A nanobody against Arabidopsis ribosomal protein eL27y

The target was eL27y, a protein of the large ribosomal subunit of Arabidopsis thaliana.

Target sequence: MVKFLKQNKAVILLQGRYAGKKAVIIKSFDDGTSDRRYGHCLVAGLKKYPSKVIRKDSAKKTAKKSRVKCFIKLVNYQHLMPTRYTLDVDLKEVATLDALKSKDKKVTALKEAKAKLEERFKTGKNRWFFTKLRF

Starting nanobody: QGQLVESGGGLVQPGGSLRLSCADAGDIFSFYPLAWYRQAPGKERELVARIFGASNPRYADFVKGRFTISRDNAKSTLYLQMNSLKPEDTAMYYCAREEVDEGNGFIGYWGQGTRVTVSA

The predicted pose of the binder on its target:
């Protein structure tokens, strides 16, 4: 159980408004914390996925297609589906517990996470993560 | 990994009801999507319903509100309540535990099936 839910593991949310959306684990709290006495993790995920980019697209068109929208939240282990995929984008300094404590900090964290995820998408790496699930 | 065991199938008249059950001995049942599939003679296996977590069901279009999928994670059991059954619902019904695949679809691991026959 716990071994599936490590930093950089790609997961799928099973409940809530983002059910079916992909996220990556930033930090895990296997034994919980003082205010959440169950296993949970901090995740960053995609609300909206980027579009496919092709080689003949202009730089302007590529930038537009590469846009994402993201979310950052704490999620109970029971509400995550682990996958075998990983995403090694360094979000640890951006998506923090402190960032969730105020609207201003959260907005800043989301903006920075968005930028890092868009940069990774443009490299062509991690295509599985940036493609929505087919139900 | 546990073995999936379906039950509750049988012969029923049009308009009747059946409740299918699926049990899994594995303790990771709650972490995977669960689904019911069916296969009529000479046809391909098709999705009937899928449930994410405890309460996020999704249904094939042909269900049209007649079937209800639910899960009881404490008992490691998946259910399909089938109401207003029609002859075209005649099929072998399979319970499945699902994982994502490389194509961003789902690949299922299913049991032996339980037969449902709807006829006058």
């Amino acid at each position: 159980m716990v071994k599936f839910l490590k930093q950089n593991k790609a997961v799928i949310l099973l409940q809530g408004r983002y059910a079916g959306k992909k996220a990556v684990i930033i930090k895990s709290f296997d034994d919980g914390t003082s205010d959440r006495r169950y296993g949970h993790c901090l995740v960053a995920g995609l609300k909206k996925y980027p579009s496919k980019v092709i080689r003949k697209d202009s730089a302007k068109k590529t930038a537009k297609k590469s846009r994402v929208k993201c979310f950052i939240k704490l999620v109970n282990y029971q509400h995550l589906m682990p996958t075998r995929y990983t995403l090694d984008v360094d979000l640890k300094e951006v998506a923090t517990l402190d960032a969730l404590k105020s609207k201003d900090k959260k907005v800043t964290a989301l903006k920075e996470a968005k930028a890092k995820l868009e940069e990774r998408f443009k490299t062509g790496k991690n295509r599985w993560f940036f493609t929505k699930l087919r139900f | 990994q546990g073995q999936l065991v379906e039950s509750g199938g049988g012969l029923v008249q049009p308009g009747g009801s059946l409740r299918l059950s699926c049990a899994d001995a594995g303790d990771i049942f709650s972490f995977y999507p669960l689904a019911w599939y069916r296969q009529a003679p000479g046809k391909e296996r098709e999705l009937v319903a899928r449930i994410f977590g405890a309460s996020n069901p999704r249904y094939a279009d042909f269900v049209k509100g007649r079937f209800t999928i639910s899960r009881d994670n404490a008992k490691s059991t998946l259910y399909l309540q089938m109401n207003s059954l029609k002859p075209e619902d005649t099929a072998m019904y399979y319970c499945a535990r699902e994982e994502v695949d490389e194509g961003n679809g789902f690949i299922g691991y299913w049991g032996q099936g339980t037969r449902v026959t709807v006829s006058a």

All structures and binding outcomes here were computational predictions, and none was measured. Numbering runs sequentially along each chain, without an antibody scheme, and residues belong to the binder unless marked as the target's.

The starting design laid CDR3 along the target's C-terminal segment. Asn104 hydrogen-bonded to target Lys22 and Trp128, nestled against target Trp128 and Thr131 through Leu133, and paired backbones with target Arg134. Val100 met target Ile12, Thr83, Trp128 and Leu133, while Phe106 and CDR2's Phe52 touched the target's terminal Phe135. In CDR1, Phe31 and Pro33 rested on target Met1 and Met81, respectively.

1. The first variant changed aspartate 101 to threonine in CDR3, where the backbone hydrogen-bonded to target Trp128. For predicted binding, the mutation was neutral, and the starting design remained the running best. The bond persisted, probably because it required no particular side chain, and Glu102 gained contact and a hydrogen bond with target Tyr85.

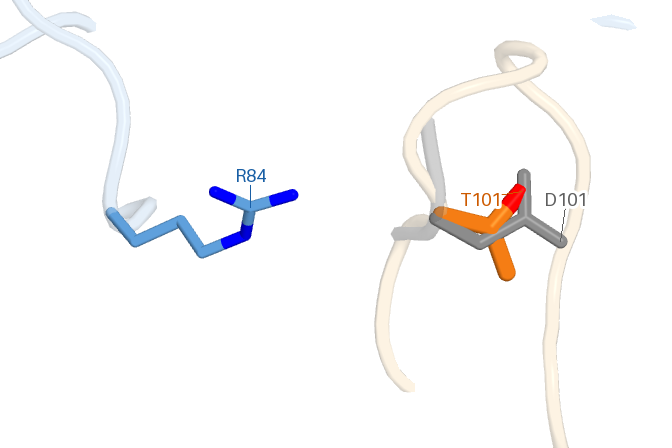
Aspartate 101 to threonine near target Arg84, with the old side chain gray, the new one orange and the target blue. Dashes in these pictures mark polar contacts in a single prediction; the text goes by what most predictions agree on, which may be fewer bonds.

2. Alanine 54 to glutamine in CDR2 was paired with phenylalanine 106 to glycine in CDR3. The alanine had grazed target Gln15, and the phenylalanine had leaned on target Phe135. With both introduced, predicted binding weakened, and neither was kept. No reliable pose emerged. Losing the aromatic contact was a plausible cause, but the mutations were not separated.

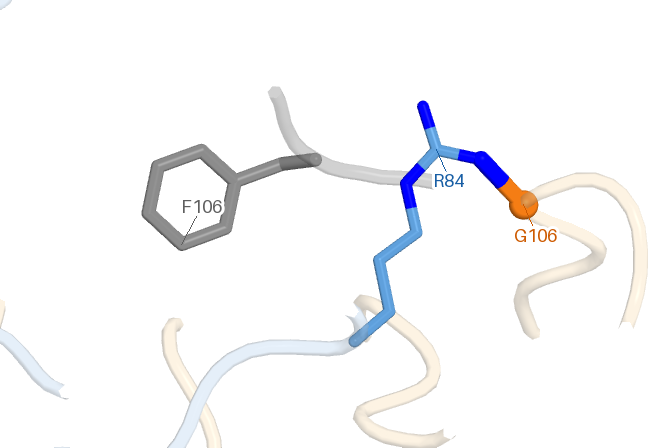
Phenylalanine 106 to glycine near target Arg84, with the old binder laid onto the new pose.

3. Phenylalanine 52 to leucine accompanied aspartate 101 to threonine. The ring had touched target Leu14 and Phe135, and the aspartate's backbone had bonded to target Trp128. Under this variant, the modelled interaction was favoured, and it became the running best. Leu52 retained only the contact with target Phe135, Thr101 kept the backbone bond, and Glu102 again engaged target Tyr85. Since threonine alone had been neutral, the smaller leucine probably supplied the gain.

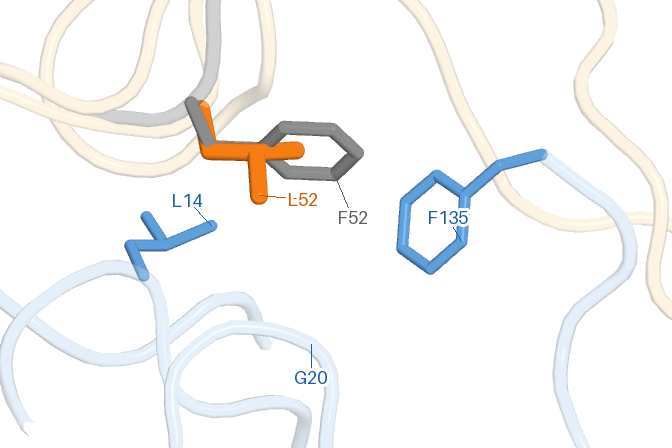
Phenylalanine 52 to leucine beside target Leu14, Gly20 and Phe135.

4. Asparagine 56 to leucine replaced a CDR2 residue that only brushed target Leu14, Gln15 and Ala19. The mutation greatly improved predicted binding and was carried forward. Leu56 settled against target Ala19 and Phe135, and Arg50 also reached that ring. A nonpolar side chain likely covered this hydrophobic surface better than an amide could.

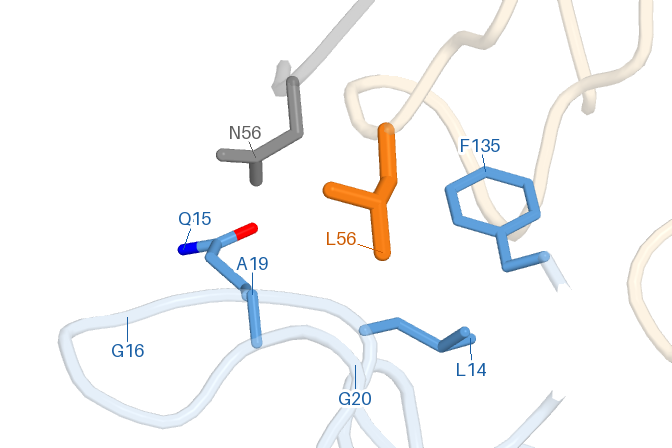
Asparagine 56 to leucine among target Leu14, Gln15, Ala19 and Phe135.

5. Arginine 58 to lysine in CDR2 came with glycine 103 to aspartate in CDR3. The arginine had lain against target Phe135, and the glycine had skimmed target Arg134. This binder was predicted to be comparable to the running best and was not adopted. Lys58 added a hydrogen bond to the backbone of target Phe135, and Asp103 formed a salt bridge with target Arg134. These bonds may only have repaid the cost of displacing water.

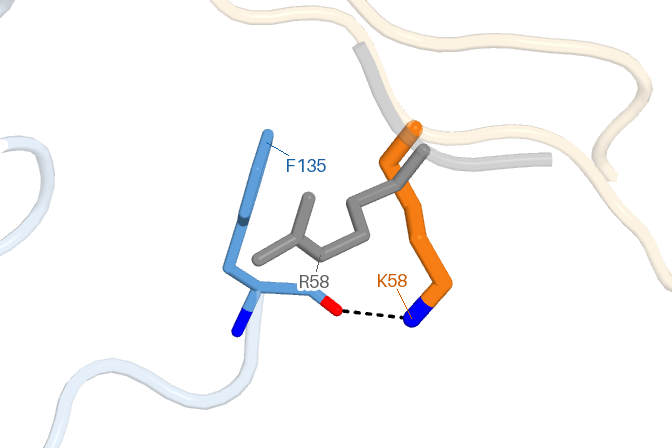
Arginine 58 to lysine beside target Phe135.

6. Leucine 52 to phenylalanine restored the original ring where leucine touched target Phe135. In terms of computed binding, the mutation was strongly detrimental, so leucine stayed. The ring reached target Ile12, Leu14, Gly20 and Phe135, but Arg50 and Leu56 lost target Phe135, and Asn104 lost target Leu133. The larger residue apparently won its contacts at its neighbours' expense.

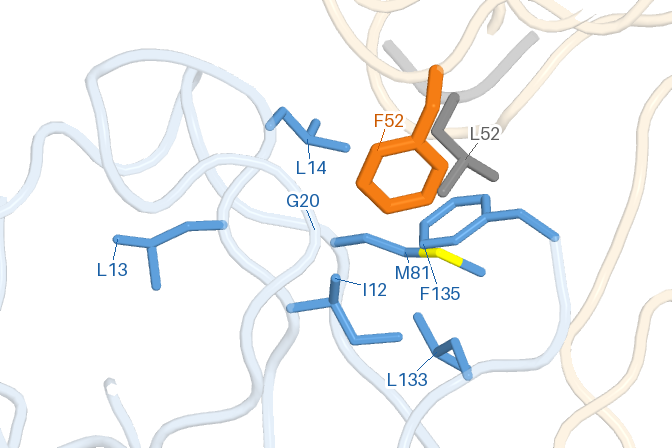
Leucine 52 to phenylalanine among target Ile12, Leu14, Gly20 and Phe135.

7. Phenylalanine 106 to valine shortened a side chain that lay across target Leu133 and Phe135. Once it was introduced, predicted binding weakened sharply, and the variant was dropped. The complex could not be modelled with confidence. Together with the earlier glycine variant, this suggested that the position needed a large hydrophobic surface.

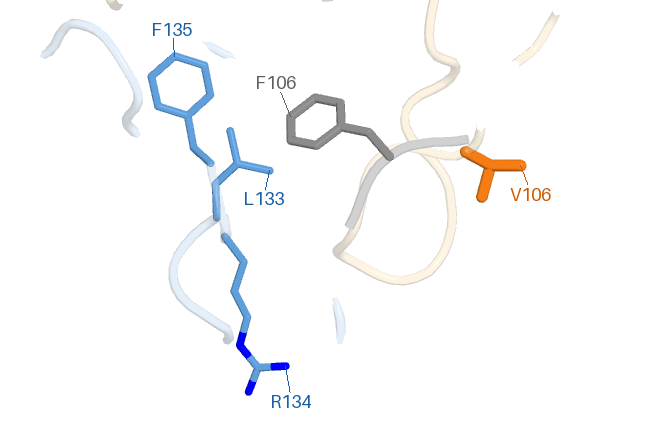
Phenylalanine 106 to valine near target Leu133, Arg134 and Phe135.

8. Glutamate 102 to proline and asparagine 104 to glycine were combined in CDR3. The glutamate had formed a salt bridge with target Arg84 and hydrogen bonds with target Tyr85, while the asparagine held its original network around target Lys22 and Trp128. Under this variant, the predicted interaction was essentially unaffected, and the running best stood. Pro102 made only glancing contacts, and Gly104 kept just the backbone bond to target Arg134. A new salt bridge from Glu99 to target Arg84 and a backbone bond from Val100 to target Tyr85 may have compensated.

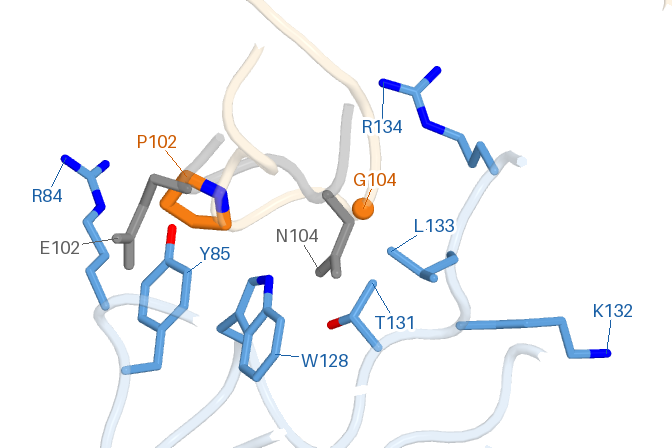
Glutamate 102 to proline and asparagine 104 to glycine, with target Arg84, Tyr85, Trp128 and Arg134.

9. Leucine 56 to phenylalanine enlarged the residue covering target Ala19 and Phe135. The mutation weakened modelled binding and was discarded. Phe56 kept both partners and added target Gly20, while CDR1 gained contacts too. The contacts did not explain the decline, although a rigid ring may have fitted less comfortably.

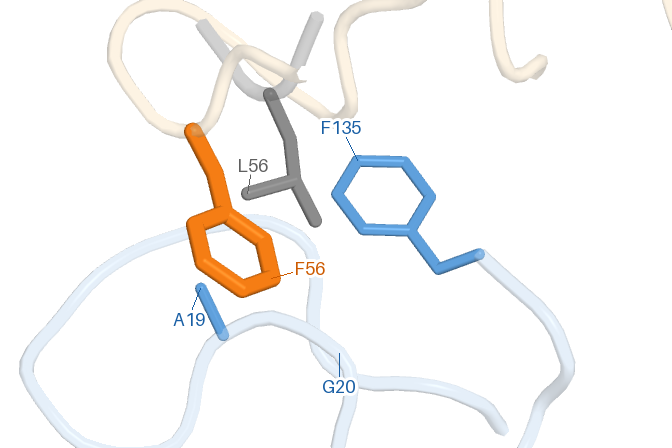
Leucine 56 to phenylalanine beside target Ala19, Gly20 and Phe135.

10. Asparagine 104 to leucine removed the amide that bonded to target Lys22 and Trp128. The result was a far weaker predicted binder than the running best and was set aside. Leu104 touched target Leu133 and Phe135, but the position lost all its hydrogen bonds, including the backbone pairing with target Arg134. Glycine had preserved that pairing, so altered loop geometry was a likely cause.

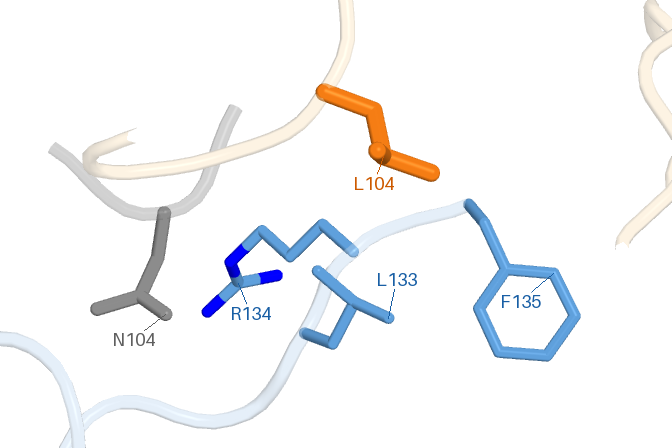
Asparagine 104 to leucine near target Leu133, Arg134 and Phe135, with the old binder overlaid on the new pose.

11. Asparagine 104 to aspartate put a charge into the same hydrogen-bonded site with little change of shape. As far as predicted binding went, it was severely detrimental, and asparagine was retained. No dependable pose was obtained. A carboxylate cannot donate hydrogen bonds and is costly to bury, so it may have been worse here than having no side chain.

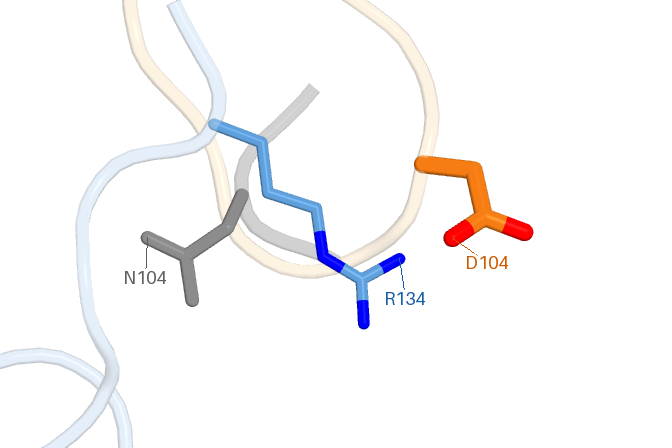
Asparagine 104 to aspartate near target Arg134, with the old binder superimposed on the new pose.

12. Alanine 54 to proline was combined with leucine 56 to asparagine. The alanine had no lasting target contact, whereas the leucine covered target Ala19 and Phe135. With these introduced, computed binding fell steeply, and both were rejected. Pro54 met target Gln15 and Asn56 bonded to the backbone of target Ala19, but positions 52, 56 and 106 all lost target Phe135. This fitted leucine's earlier benefit, though proline may have shared the blame.

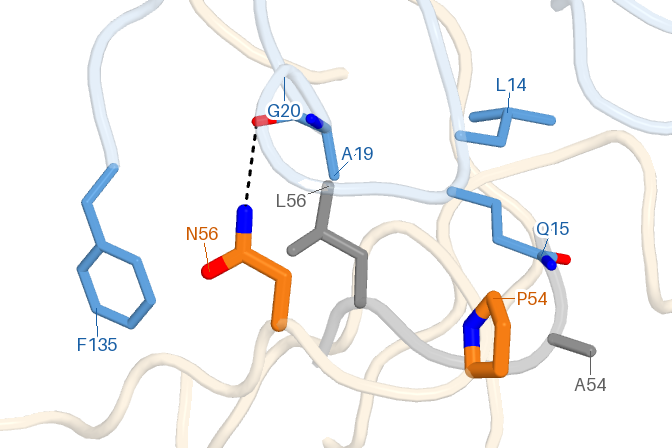
Alanine 54 to proline and leucine 56 to asparagine, with target Gln15, Ala19 and Phe135.

13. Leucine 34 to methionine altered a CDR1 residue with no consistent target contact. Under this variant, the predicted interaction was slightly favoured, and it became the running best. Met34 made no steady contact either, so the interface offered no explanation for the small gain.

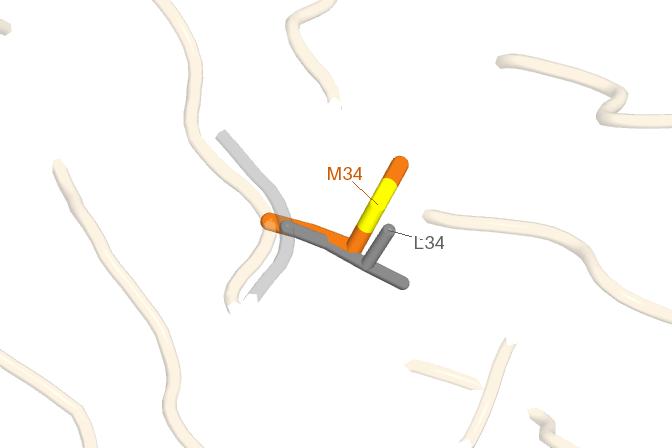
Leucine 34 to methionine, with no target residue close enough to be drawn.

14. Arginine 58 to lysine and glycine 103 to aspartate were tried again, now alongside Met34. The old residues had rested on target Phe135 and grazed target Arg134, respectively. The pair had no appreciable effect on predicted binding and was left out. Lys58 bonded to the backbone of target Phe135, and Asp103 made a salt bridge and a backbone bond with target Arg134. Any benefit was perhaps offset as Val100 lost target Trp128 and Phe106 lost target Leu133.

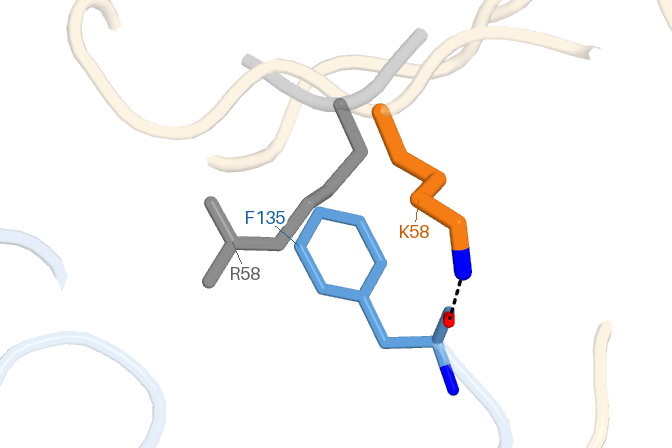
Arginine 58 to lysine next to target Phe135.

15. Asparagine 104 to glycine, now alone, deleted the side chain that engaged target Lys22, Trp128 and Thr131 through Leu133. This binder was computed to be on a par with the running best, which was kept. The backbone bond to target Arg134 survived, and Glu99 and Val100 again picked up target Arg84 and Tyr85. The backbone pairing thus seemed more important than the amide's contacts.

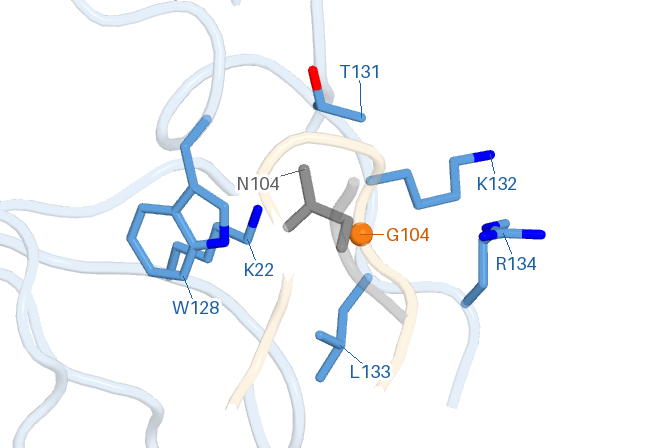
Asparagine 104 to glycine among target Lys22, Trp128 and Thr131 through Arg134.

16. Valine 100 to tyrosine enlarged a CDR3 residue seated against target Trp128 and Leu133. For expected binding, the mutation was detrimental, and valine stayed. Tyr100 additionally reached target Ile12, Met81 and Thr83, but Asn104 lost its contact with target Lys132 and its backbone bond to target Arg134. The bulk probably pushed the loop out of register.

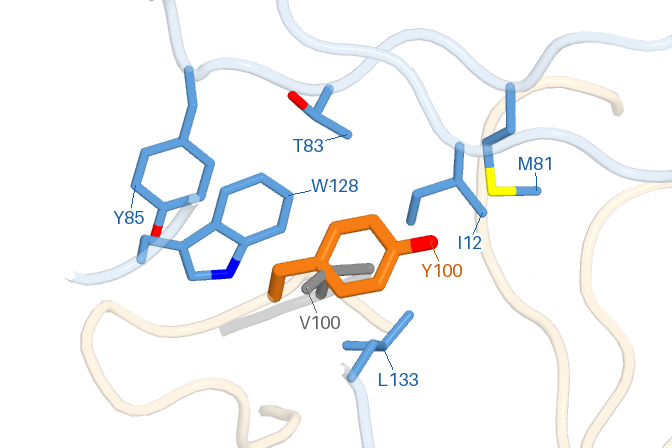
Valine 100 to tyrosine among target Ile12, Met81, Thr83, Trp128 and Leu133.

17. Arginine 50 to phenylalanine replaced a CDR2 side chain that flanked target Phe135. When it was introduced, modelled binding weakened, and arginine was kept. Phe50 still touched that ring, but despite new contacts elsewhere, Leu56 lost target Phe135, Val100 lost target Leu133 and Phe31 lost target Pro82. The flexible arginine may have accommodated its neighbours better.

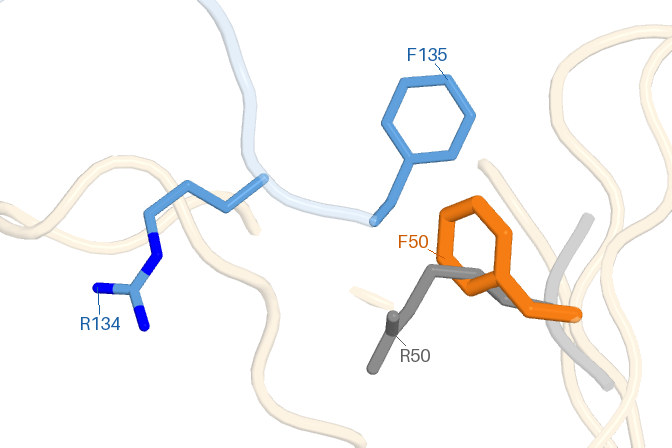
Arginine 50 to phenylalanine beside target Arg134 and Phe135.

The best design overall was variant 13, which carried leucine 34 to methionine, phenylalanine 52 to leucine, asparagine 56 to leucine and aspartate 101 to threonine. It was predicted to bind far better than the start, with moderate confidence in the modelled interface.

Final sequence: QGQLVESGGGLVQPGGSLRLSCADAGDIFSFYPMAWYRQAPGKERELVARILGASLPRYADFVKGRFTISRDNAKSTLYLQMNSLKPEDTAMYYCAREEVTEGNGFIGYWGQGTRVTVSA

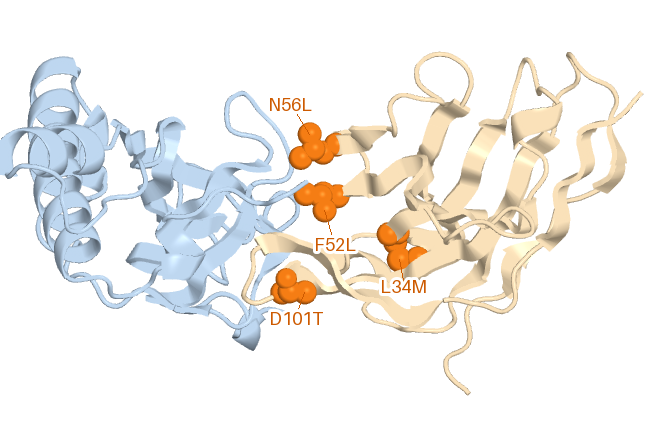
The final complex, with the target pale blue, the binder pale orange and the side chains that differ from the start as orange spheres.

The predictions favoured a binder that surrounded target Phe135 with Arg50, Leu52, Leu56, Arg58 and Phe106. Leucine suited positions 52 and 56, and position 106 did best with its large ring. Arginine was preferred at 50, while lysine appeared acceptable at 58. Around this cluster, Ser55 bonded to the backbone of target Leu14, and Phe31 and Pro33 rested on target Pro82 and Met81.

Along CDR3, the predictions favoured a compact valine at 100 and either asparagine or glycine at 104, preserving the backbone bond to target Arg134. Positions 101 to 103 were more tolerant, and an added salt bridge there brought no clear gain. The changes to avoid were aromatic rings at 50, 52, 56 and 100, asparagine at 56, a small residue at 106, and leucine or aspartate at 104. Bulkier side chains often touched more of the target, yet predicted binding was best when each residue left its neighbours' contacts intact.